# Side-chain replacements in a minibinder against an Acinetobacter MerR domain protein

The binder covers a largely helical surface of its target, a MerR DNA binding domain-containing transcription regulator from Acinetobacter. This surface is rich in leucine and isoleucine, with polar and charged side chains scattered around them.

Target sequence: MGTKLRLIGSLGKAVLAGCLRSLDKLSFILNCRSLGISIKDIESLCEELETPNQNCTKVNNLIKKHTKELDNRIKQLTSFKKQLDDLENLCGDNRKIENCYIIKKLEMNS

Starting binder, 92 residues: SIPQRFFNVMDKLFDIMEAAANAGNKKAKRYYKILKKYFKQLKQDVAQSDPDDAKYLMKAFLVVFVSKMPEAGIESEEADQLVKEAVEILNQ

Predicted starting complex, target first:
Amino acid sequence: MGTKLRLIGSLGKAVLAGCLRSLDKLSFILNCRSLGISIKDIESLCEELETPNQNCTKVNNLIKKHTKELDNRIKQLTSFKKQLDDLENLCGDNRKIENCYIIKKLEMNS
Amino acid sequence: SIPQRFFNVMDKLFDIMEAAANAGNKKAKRYYKILKKYFKQLKQDVAQSDPDDAKYLMKAFLVVFVSKMPEAGIESEEADQLVKEAVEILNQ
């Protein structure tokens, strides 16, 4: 029994594509994931790597898109944290749930 | 959990690759160092991923690891059984 790749054949055709058999491609995938790039977008980038005569426009646009998405998420998380900070001091531990100012605030339509 | 079971199997495969490196296989030594670094990164990424994305990353890692086993001199029945076990975990 010589070939170990038969042992992984049931993992799926896309995973066994040549993009995934290289240490450099594994590093690329993992680095993209650490930046929050979706698996779907990573697969699209891997397909671009198979056409080396193309310019970098698609790659650049994808990076710009993800930078903007990350900026928006930072703004949203900052807003959520401020809302929780404002709630943190509304109620003492000795109150009953029916009188909890935090719950009442969250029930209100602002 | 599926990730923890997979990581436990991979630890055993890494032990086999380390033994090959200690026995003098220079490619096993190089691949062990590189793949251990990527394994640490994989664990972080899996922890931040939903289950389907986590499985994709673990499958990609396993494919690359297995692709380097022949060059690392890893040809034992023990290693083959561990790979089969990893595949079964990821297909659940």

The binder's second helix lies along the target's Leu23, Leu26 and Leu30, its third reaches from Lys4 to Glu43, and its fourth covers Leu7 and Leu11. Every structure and outcome here is a model's prediction of the interface, with no laboratory measurement behind it. All replacements are in the binder, and each mutant is built from and compared with the running best, initially the starting design.

1. Replacing aspartate 45 to glycine and serine 49 to leucine is expected to reduce affinity. Both original side chains meet the target's Arg33, the serine through a hydrogen bond that leucine cannot make. The model cannot place the mutant reliably, so this loss is only a plausible cause. The starting design is kept.

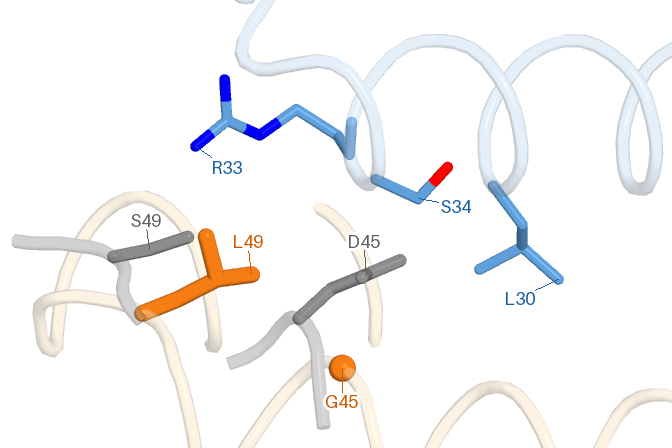
Aspartate 45 to glycine and serine 49 to leucine near target Leu30, Arg33 and Ser34, with old side chains gray, new ones orange and target residues blue. Only one of the repeated predictions is pictured each time, with dashes for its possible hydrogen bonds; the text counts only contacts that most of the models share.

2. With tyrosine 38 to glutamine and proline 70 to glutamate, computed binding goes up. Glutamine keeps the tyrosine's contacts with target Leu26 and Leu30, while its amide hydrogen-bonds to Ser27 and the Leu23 backbone. Glutamate reaches target Gly2 and Lys4, bonding to the lysine's backbone, where proline had no lasting contact. Either could explain the gain, and both enter the running best.

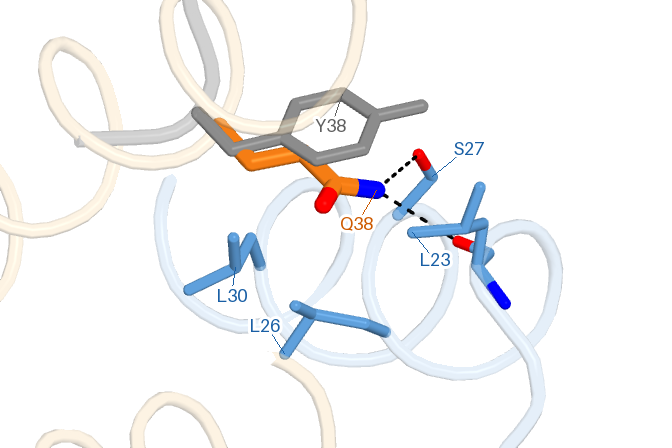
Tyrosine 38 to glutamine, with target Leu23, Leu26, Ser27 and Leu30.

3. The mutant combining isoleucine 34 to valine, leucine 57 to phenylalanine and alanine 60 to leucine is a far poorer predicted binder. Beforehand, these positions meet target Leu23, Arg33 and, faintly, Leu26, respectively. Enlarging two nearby side chains may crowd the interface, but no dependable arrangement emerges to show this. The mutant is discarded.

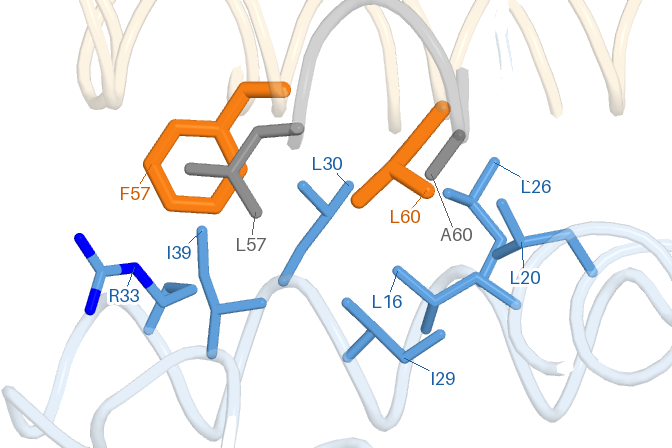
Leucine 57 to phenylalanine and alanine 60 to leucine, with target residues including Leu26, Ile29, Arg33 and Ile39.

4. Valine 64 to isoleucine with serine 76 to glutamate gives a predicted loss and is dropped. Isoleucine retains target Leu26 but exchanges Leu23 for Leu20 and Arg21, while position 76 only grazes target Lys4 in either form. The extra bulk at 64 may fit less well, although the contacts give no clear cause.

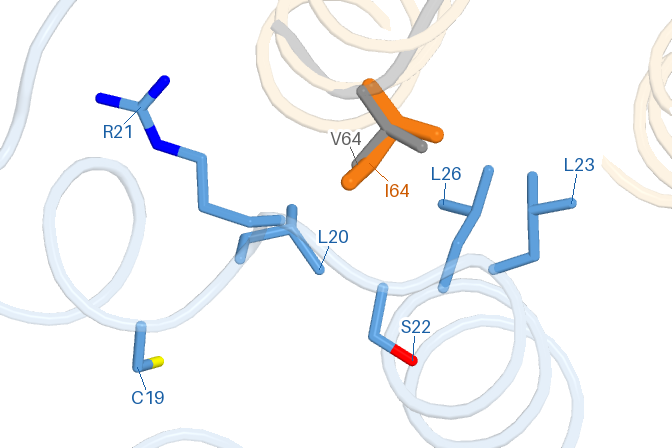
Valine 64 to isoleucine, with target Leu20, Arg21, Leu23 and Leu26.

5. Proline 3 to serine, aspartate 45 to isoleucine and alanine 60 to leucine are together expected to enhance affinity. Position 3 stays out of the interface. Isoleucine gives up a hydrogen bond to target Ser34 and lies against Leu30 and Arg33. Leucine 60 reaches target Leu20, Leu26 and Ile29, where alanine merely brushed Leu26. Burying more nonpolar surface probably outweighs the losses, which include the binder's Asp53 salt bridge to Arg33. All three are carried forward, and the result suggests that Leu60 was not the sole problem in mutant 3.

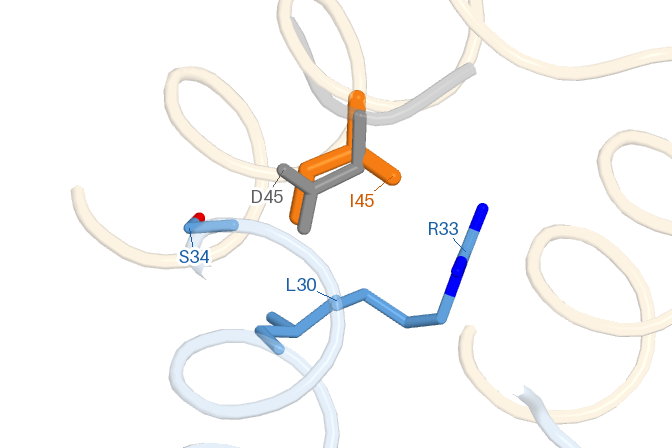
Aspartate 45 to isoleucine, with target Leu30, Arg33 and Ser34.

6. Glutamine 38 to leucine, isoleucine 45 to asparagine and lysine 59 to arginine leave computed binding about level. Position 38 loses its hydrogen bonds but still covers target Leu26 and Leu30, whereas asparagine gains bonds to target Ser34 and the Leu30 backbone. Arginine meets target Leu11 as lysine did. The opposing changes may cancel, and the running best stands.

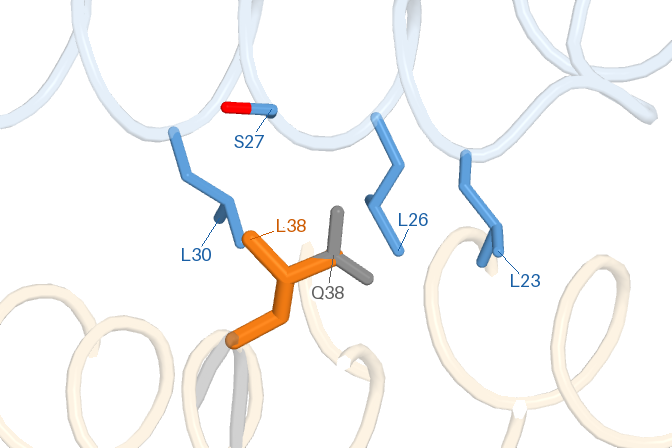
Glutamine 38 to leucine, with target Leu23, Leu26, Ser27 and Leu30.

7. The calculation is essentially indifferent to serine 67 to aspartate with glutamine 81 to aspartate. Aspartate 67 rests against target Arg21, like the serine, without forming a salt bridge, and position 81 makes no lasting contact. A nearby opposite charge is apparently not enough, and neither replacement is adopted.

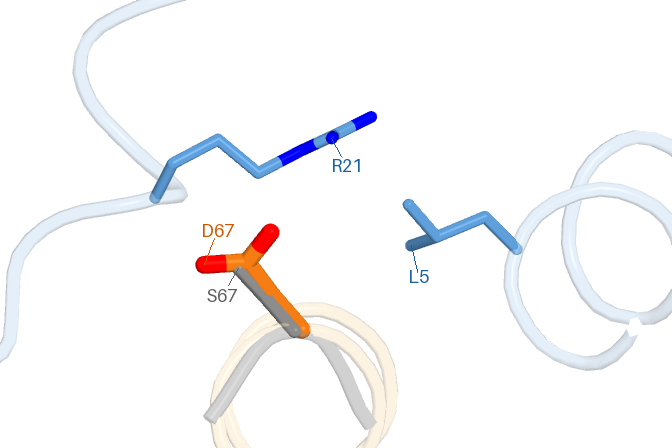
Serine 67 to aspartate, with target Leu5 and Arg21.

8. Lysine 84 to glutamate with asparagine 91 to serine yields a better predicted binder, the new running best. Position 84 moves from target Leu7 to Thr3, and position 91 loses its faint contact with Ser10 and Leu11. The binder also repositions: its Asp53 regains the salt bridge to target Arg33, and its Tyr56 leaves Ala14 and Leu16 for Leu11 and a hydrogen bond to the Gly12 backbone. An acid may suit the target's basic amino-terminal stretch better than lysine, but the gain could come largely from the new seating.

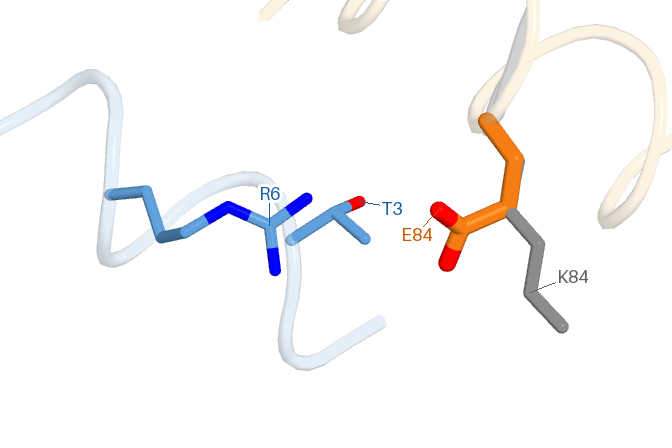
Lysine 84 to glutamate, with target Thr3 and Arg6 and the old binder superimposed on the new pose.

9. Tyrosine 31 to glutamine and glutamate 84 to asparagine bring no appreciable predicted change and are not retained. Only a marginal contact with target Leu23 disappears at 31, and asparagine hydrogen-bonds to the target's Thr3, which glutamate already touched. A negative charge at 84 therefore seems dispensable.

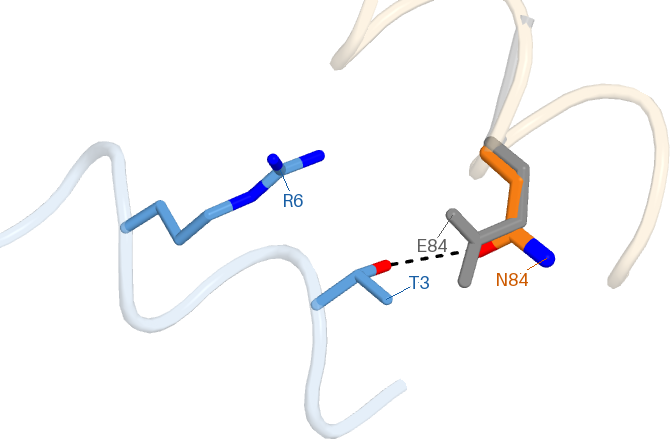
Glutamate 84 to asparagine, with target Thr3 and Arg6.

10. Computed binding goes down with isoleucine 45 to leucine and glutamate 84 to leucine, so both are set aside. Leucine 45 adds target Ser34 to its neighbors, and leucine 84 leaves Thr3 for Leu7. The binder shifts, breaking its Asp53 salt bridge and its Tyr56 contacts with target Leu11 and Gly12. The new nonpolar contacts appear not to repay these losses.

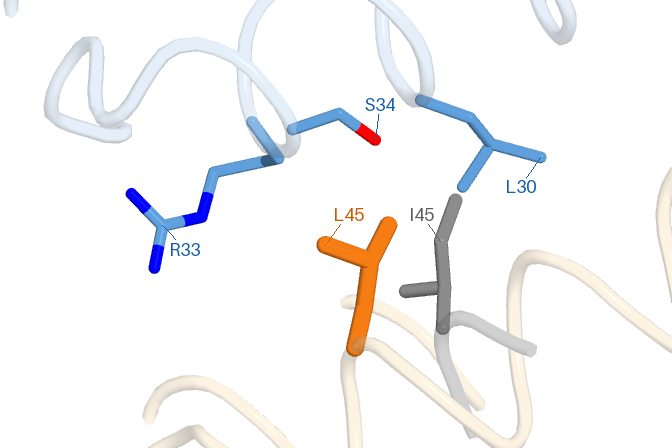
Isoleucine 45 to leucine, with target Leu30, Arg33 and Ser34.

11. The pairing of tyrosine 56 to phenylalanine with glutamate 84 to aspartate is disfavored by the calculation and goes no further. The ring still meets target Leu11 and Ile39, but without a hydroxyl it cannot hydrogen-bond to Glu43 or the Gly12 backbone. Aspartate bonds to target Thr3 as the tolerated asparagine did, making the missing hydroxyl the likelier cause.

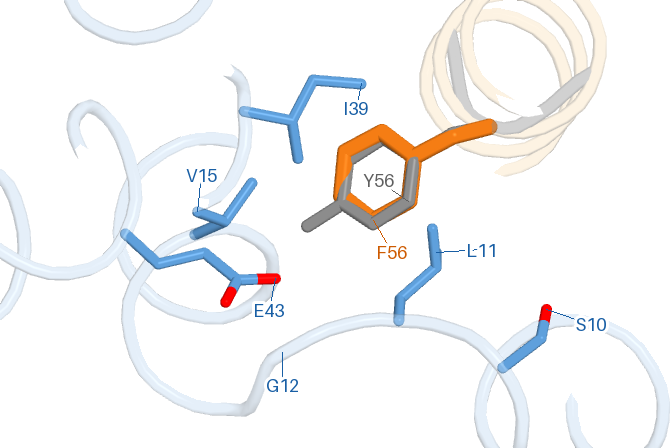
Tyrosine 56 to phenylalanine, with target Leu11, Gly12, Ile39 and Glu43.

12. Isoleucine 45 to asparagine with glutamate 70 to alanine is a poorer predicted binder and is not kept. Asparagine makes the same hydrogen bonds as in mutant 6. Alanine still touches target Met1 but forfeits the salt bridge to Lys4, and the binder's Asp53 and Tyr56 lose their links to Arg33, Leu11 and Gly12. Since asparagine was tolerated earlier, albeit in another background, suspicion falls more on position 70.

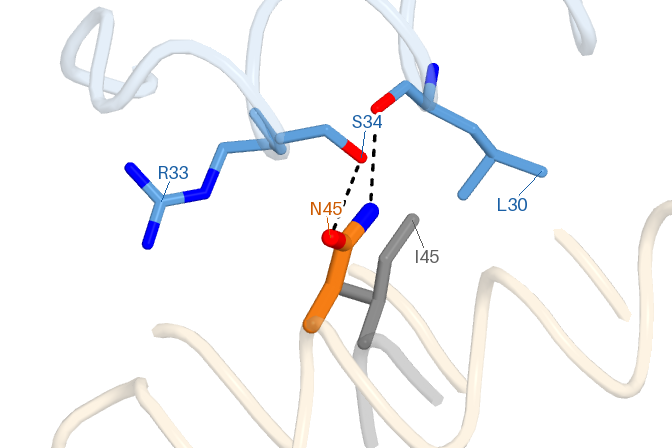
Isoleucine 45 to asparagine, with target Leu30, Arg33 and Ser34.

13. Lysine 59 to arginine and leucine 60 to proline produce a large predicted loss, leaving the running best unchanged. Arginine trades target Leu7 and Ser10 for Leu11. Leucine 60 had been nestled among target Leu11, Val15, Leu16, Cys19, Leu26 and Ile29, whereas proline scarcely reaches Leu16, and the binder moves. Proline probably does most of the damage, both vacating this pocket and disturbing the binder's third helix.

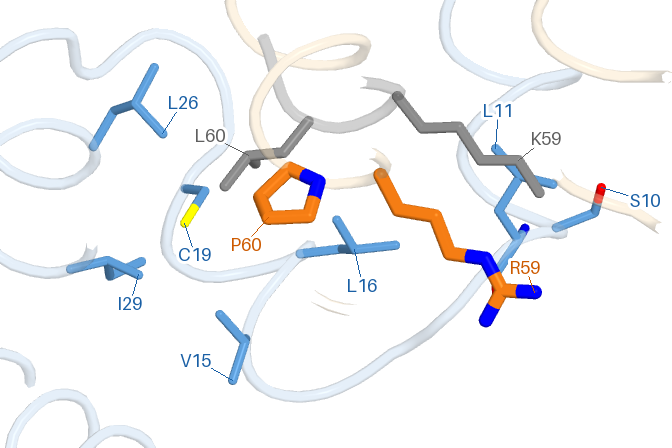
Leucine 60 to proline and lysine 59 to arginine, with target residues including Ser10, Leu11, Leu16 and Leu26.

14. Tyrosine 56 to glutamate together with valine 64 to alanine is expected to reduce affinity and is rejected. Glutamate keeps only target Ile39, losing Leu11 and the bonds to Gly12 and Glu43, whose like charge may repel it. Alanine withdraws from target Cys19 and only skims Leu23 and Leu26. Both replacements remove nonpolar surface, so either may contribute.

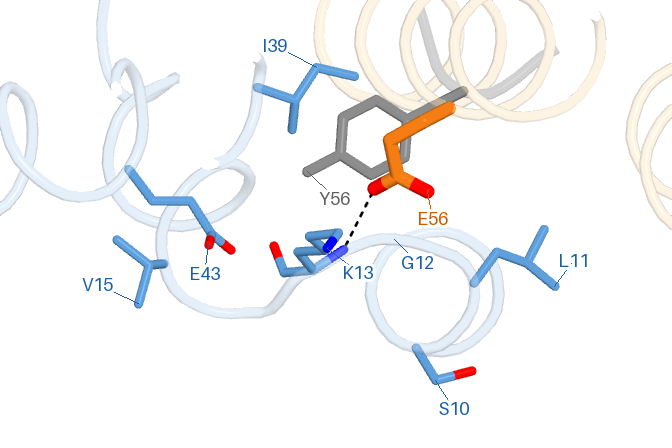
Tyrosine 56 to glutamate, with target Leu11, Gly12, Ile39 and Glu43.

15. When glutamine 38 to leucine, isoleucine 45 to leucine and glutamate 70 to alanine are combined, computed binding falls sharply. The leucines lie against the target helix bearing Leu30, but the hydrogen bonds from 38 to Leu23 and Ser27 vanish, as does the salt bridge from 70 to Lys4. The binder shifts and its Ser49 releases target Arg33. Nonpolar contact seems a poor substitute for several polar anchors at once, and none of the three is kept.

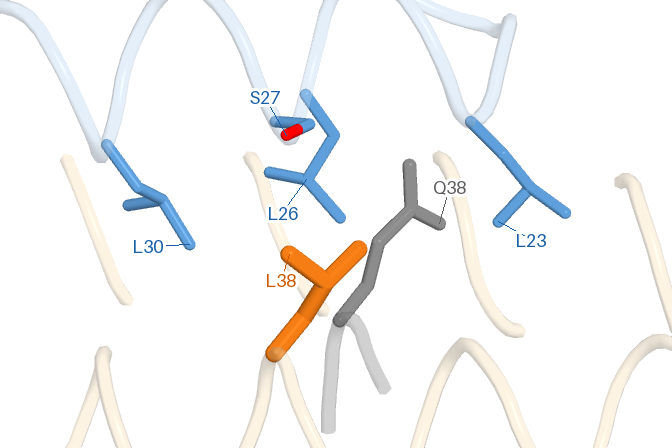
Glutamine 38 to leucine, with target Leu23, Leu26, Ser27 and Leu30.

16. Leucine 60 to arginine, phenylalanine 61 to tyrosine and valine 87 to leucine are strongly disfavored by the calculation and are abandoned. In a shifted complex, arginine touches only target Leu20, tyrosine preserves the Leu26 contact, and leucine 87 settles against Leu7 and Leu11. The likeliest explanation is that a charged side chain cannot take leucine's place in the hydrophobic pocket.

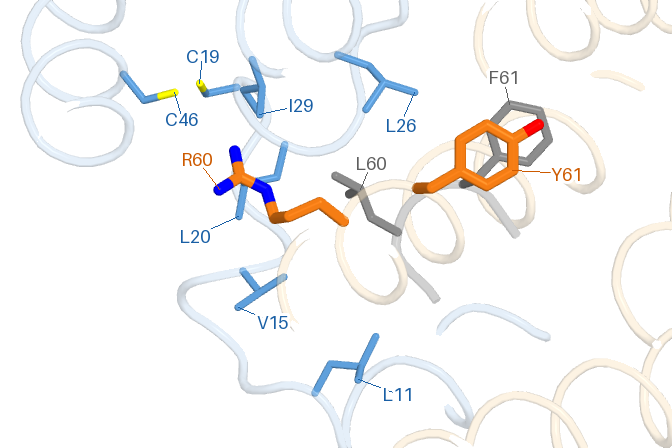
Leucine 60 to arginine and phenylalanine 61 to tyrosine, with target residues including Leu11, Leu20, Leu26 and Ile29.

17. Glutamine 38 to tyrosine, isoleucine 45 to aspartate and leucine 60 to alanine, all reversions to starting residues, make a much poorer predicted binder. Tyrosine lacks the amide's hydrogen bonds, aspartate exchanges target Leu30 for Ser34, and alanine meets only Leu20 as the binder slides. The result supports retaining the three current residues as a group, without ranking them.

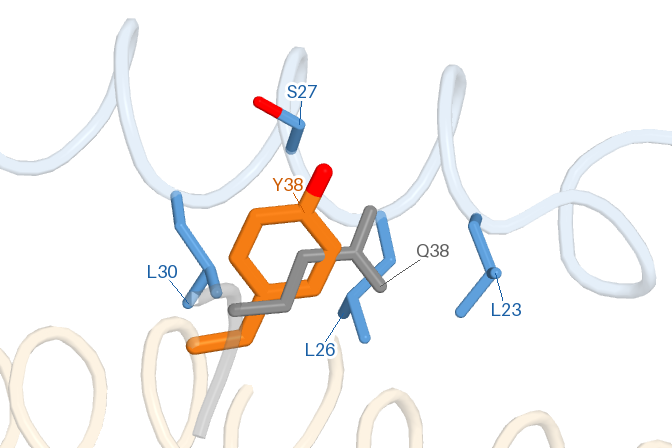
Glutamine 38 to tyrosine, with target Leu23, Leu26, Ser27 and Leu30.

18. Serine 49 to alanine with valine 64 to isoleucine is expected to reduce affinity greatly and is not adopted. Alanine cannot hydrogen-bond to target Arg33, and isoleucine moves from Cys19 to Leu20 and Leu26. The binder is displaced, pulling its Tyr56 off target Leu11 and Gly12. Both positions figured in earlier predicted losses, in mutants 1 and 4, so both may matter.

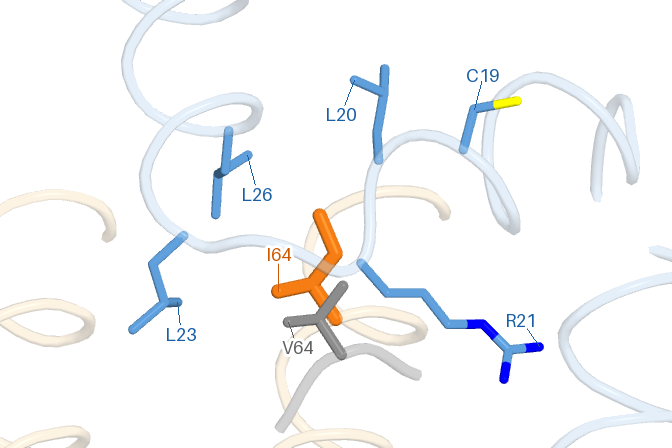
Valine 64 to isoleucine, with target Cys19, Leu20, Leu23 and Leu26.

The best design overall is mutant 8, which carries Ser3, Gln38, Ile45, Leu60, Glu70, Glu84 and Ser91. It is a far better predicted binder than the start, and its interface is modelled with confidence.

Final binder sequence: SISQRFFNVMDKLFDIMEAAANAGNKKAKRYYKILKKQFKQLKQIVAQSDPDDAKYLMKLFLVVFVSKMEEAGIESEEADQLVEEAVEILSQ

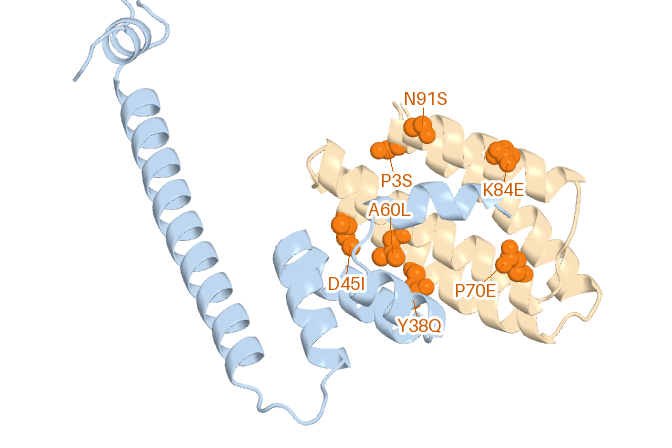
The whole final complex, with the target pale blue, the binder pale orange and side chains that differ from the start as orange spheres.

The predictions favor a hydrophobic center held in place by polar contacts, although no replacement was tested alone. At the center, binder Leu60 fills the pocket lined by target Leu16, Leu26 and Ile29, with valine at 64 beside it and isoleucine at 45 covering target Leu30. Around this core, the preferred binder residues are Tyr56, whose hydroxyl reaches target Gly12 and Glu43; Ser49 and Asp53, facing Arg33; Gln38, bonding to Ser27 and the Leu23 backbone; and Glu70, paired with Lys4. Near target Thr3, position 84 accepts glutamate or asparagine.

The calculations argue against proline, arginine or alanine at 60, against enlarging or shrinking valine 64, and against removing the hydroxyl at 49 or 56 or the acid at 70. They also disfavor adding nonpolar contact at the edges when it unseats the binder and costs these polar anchors.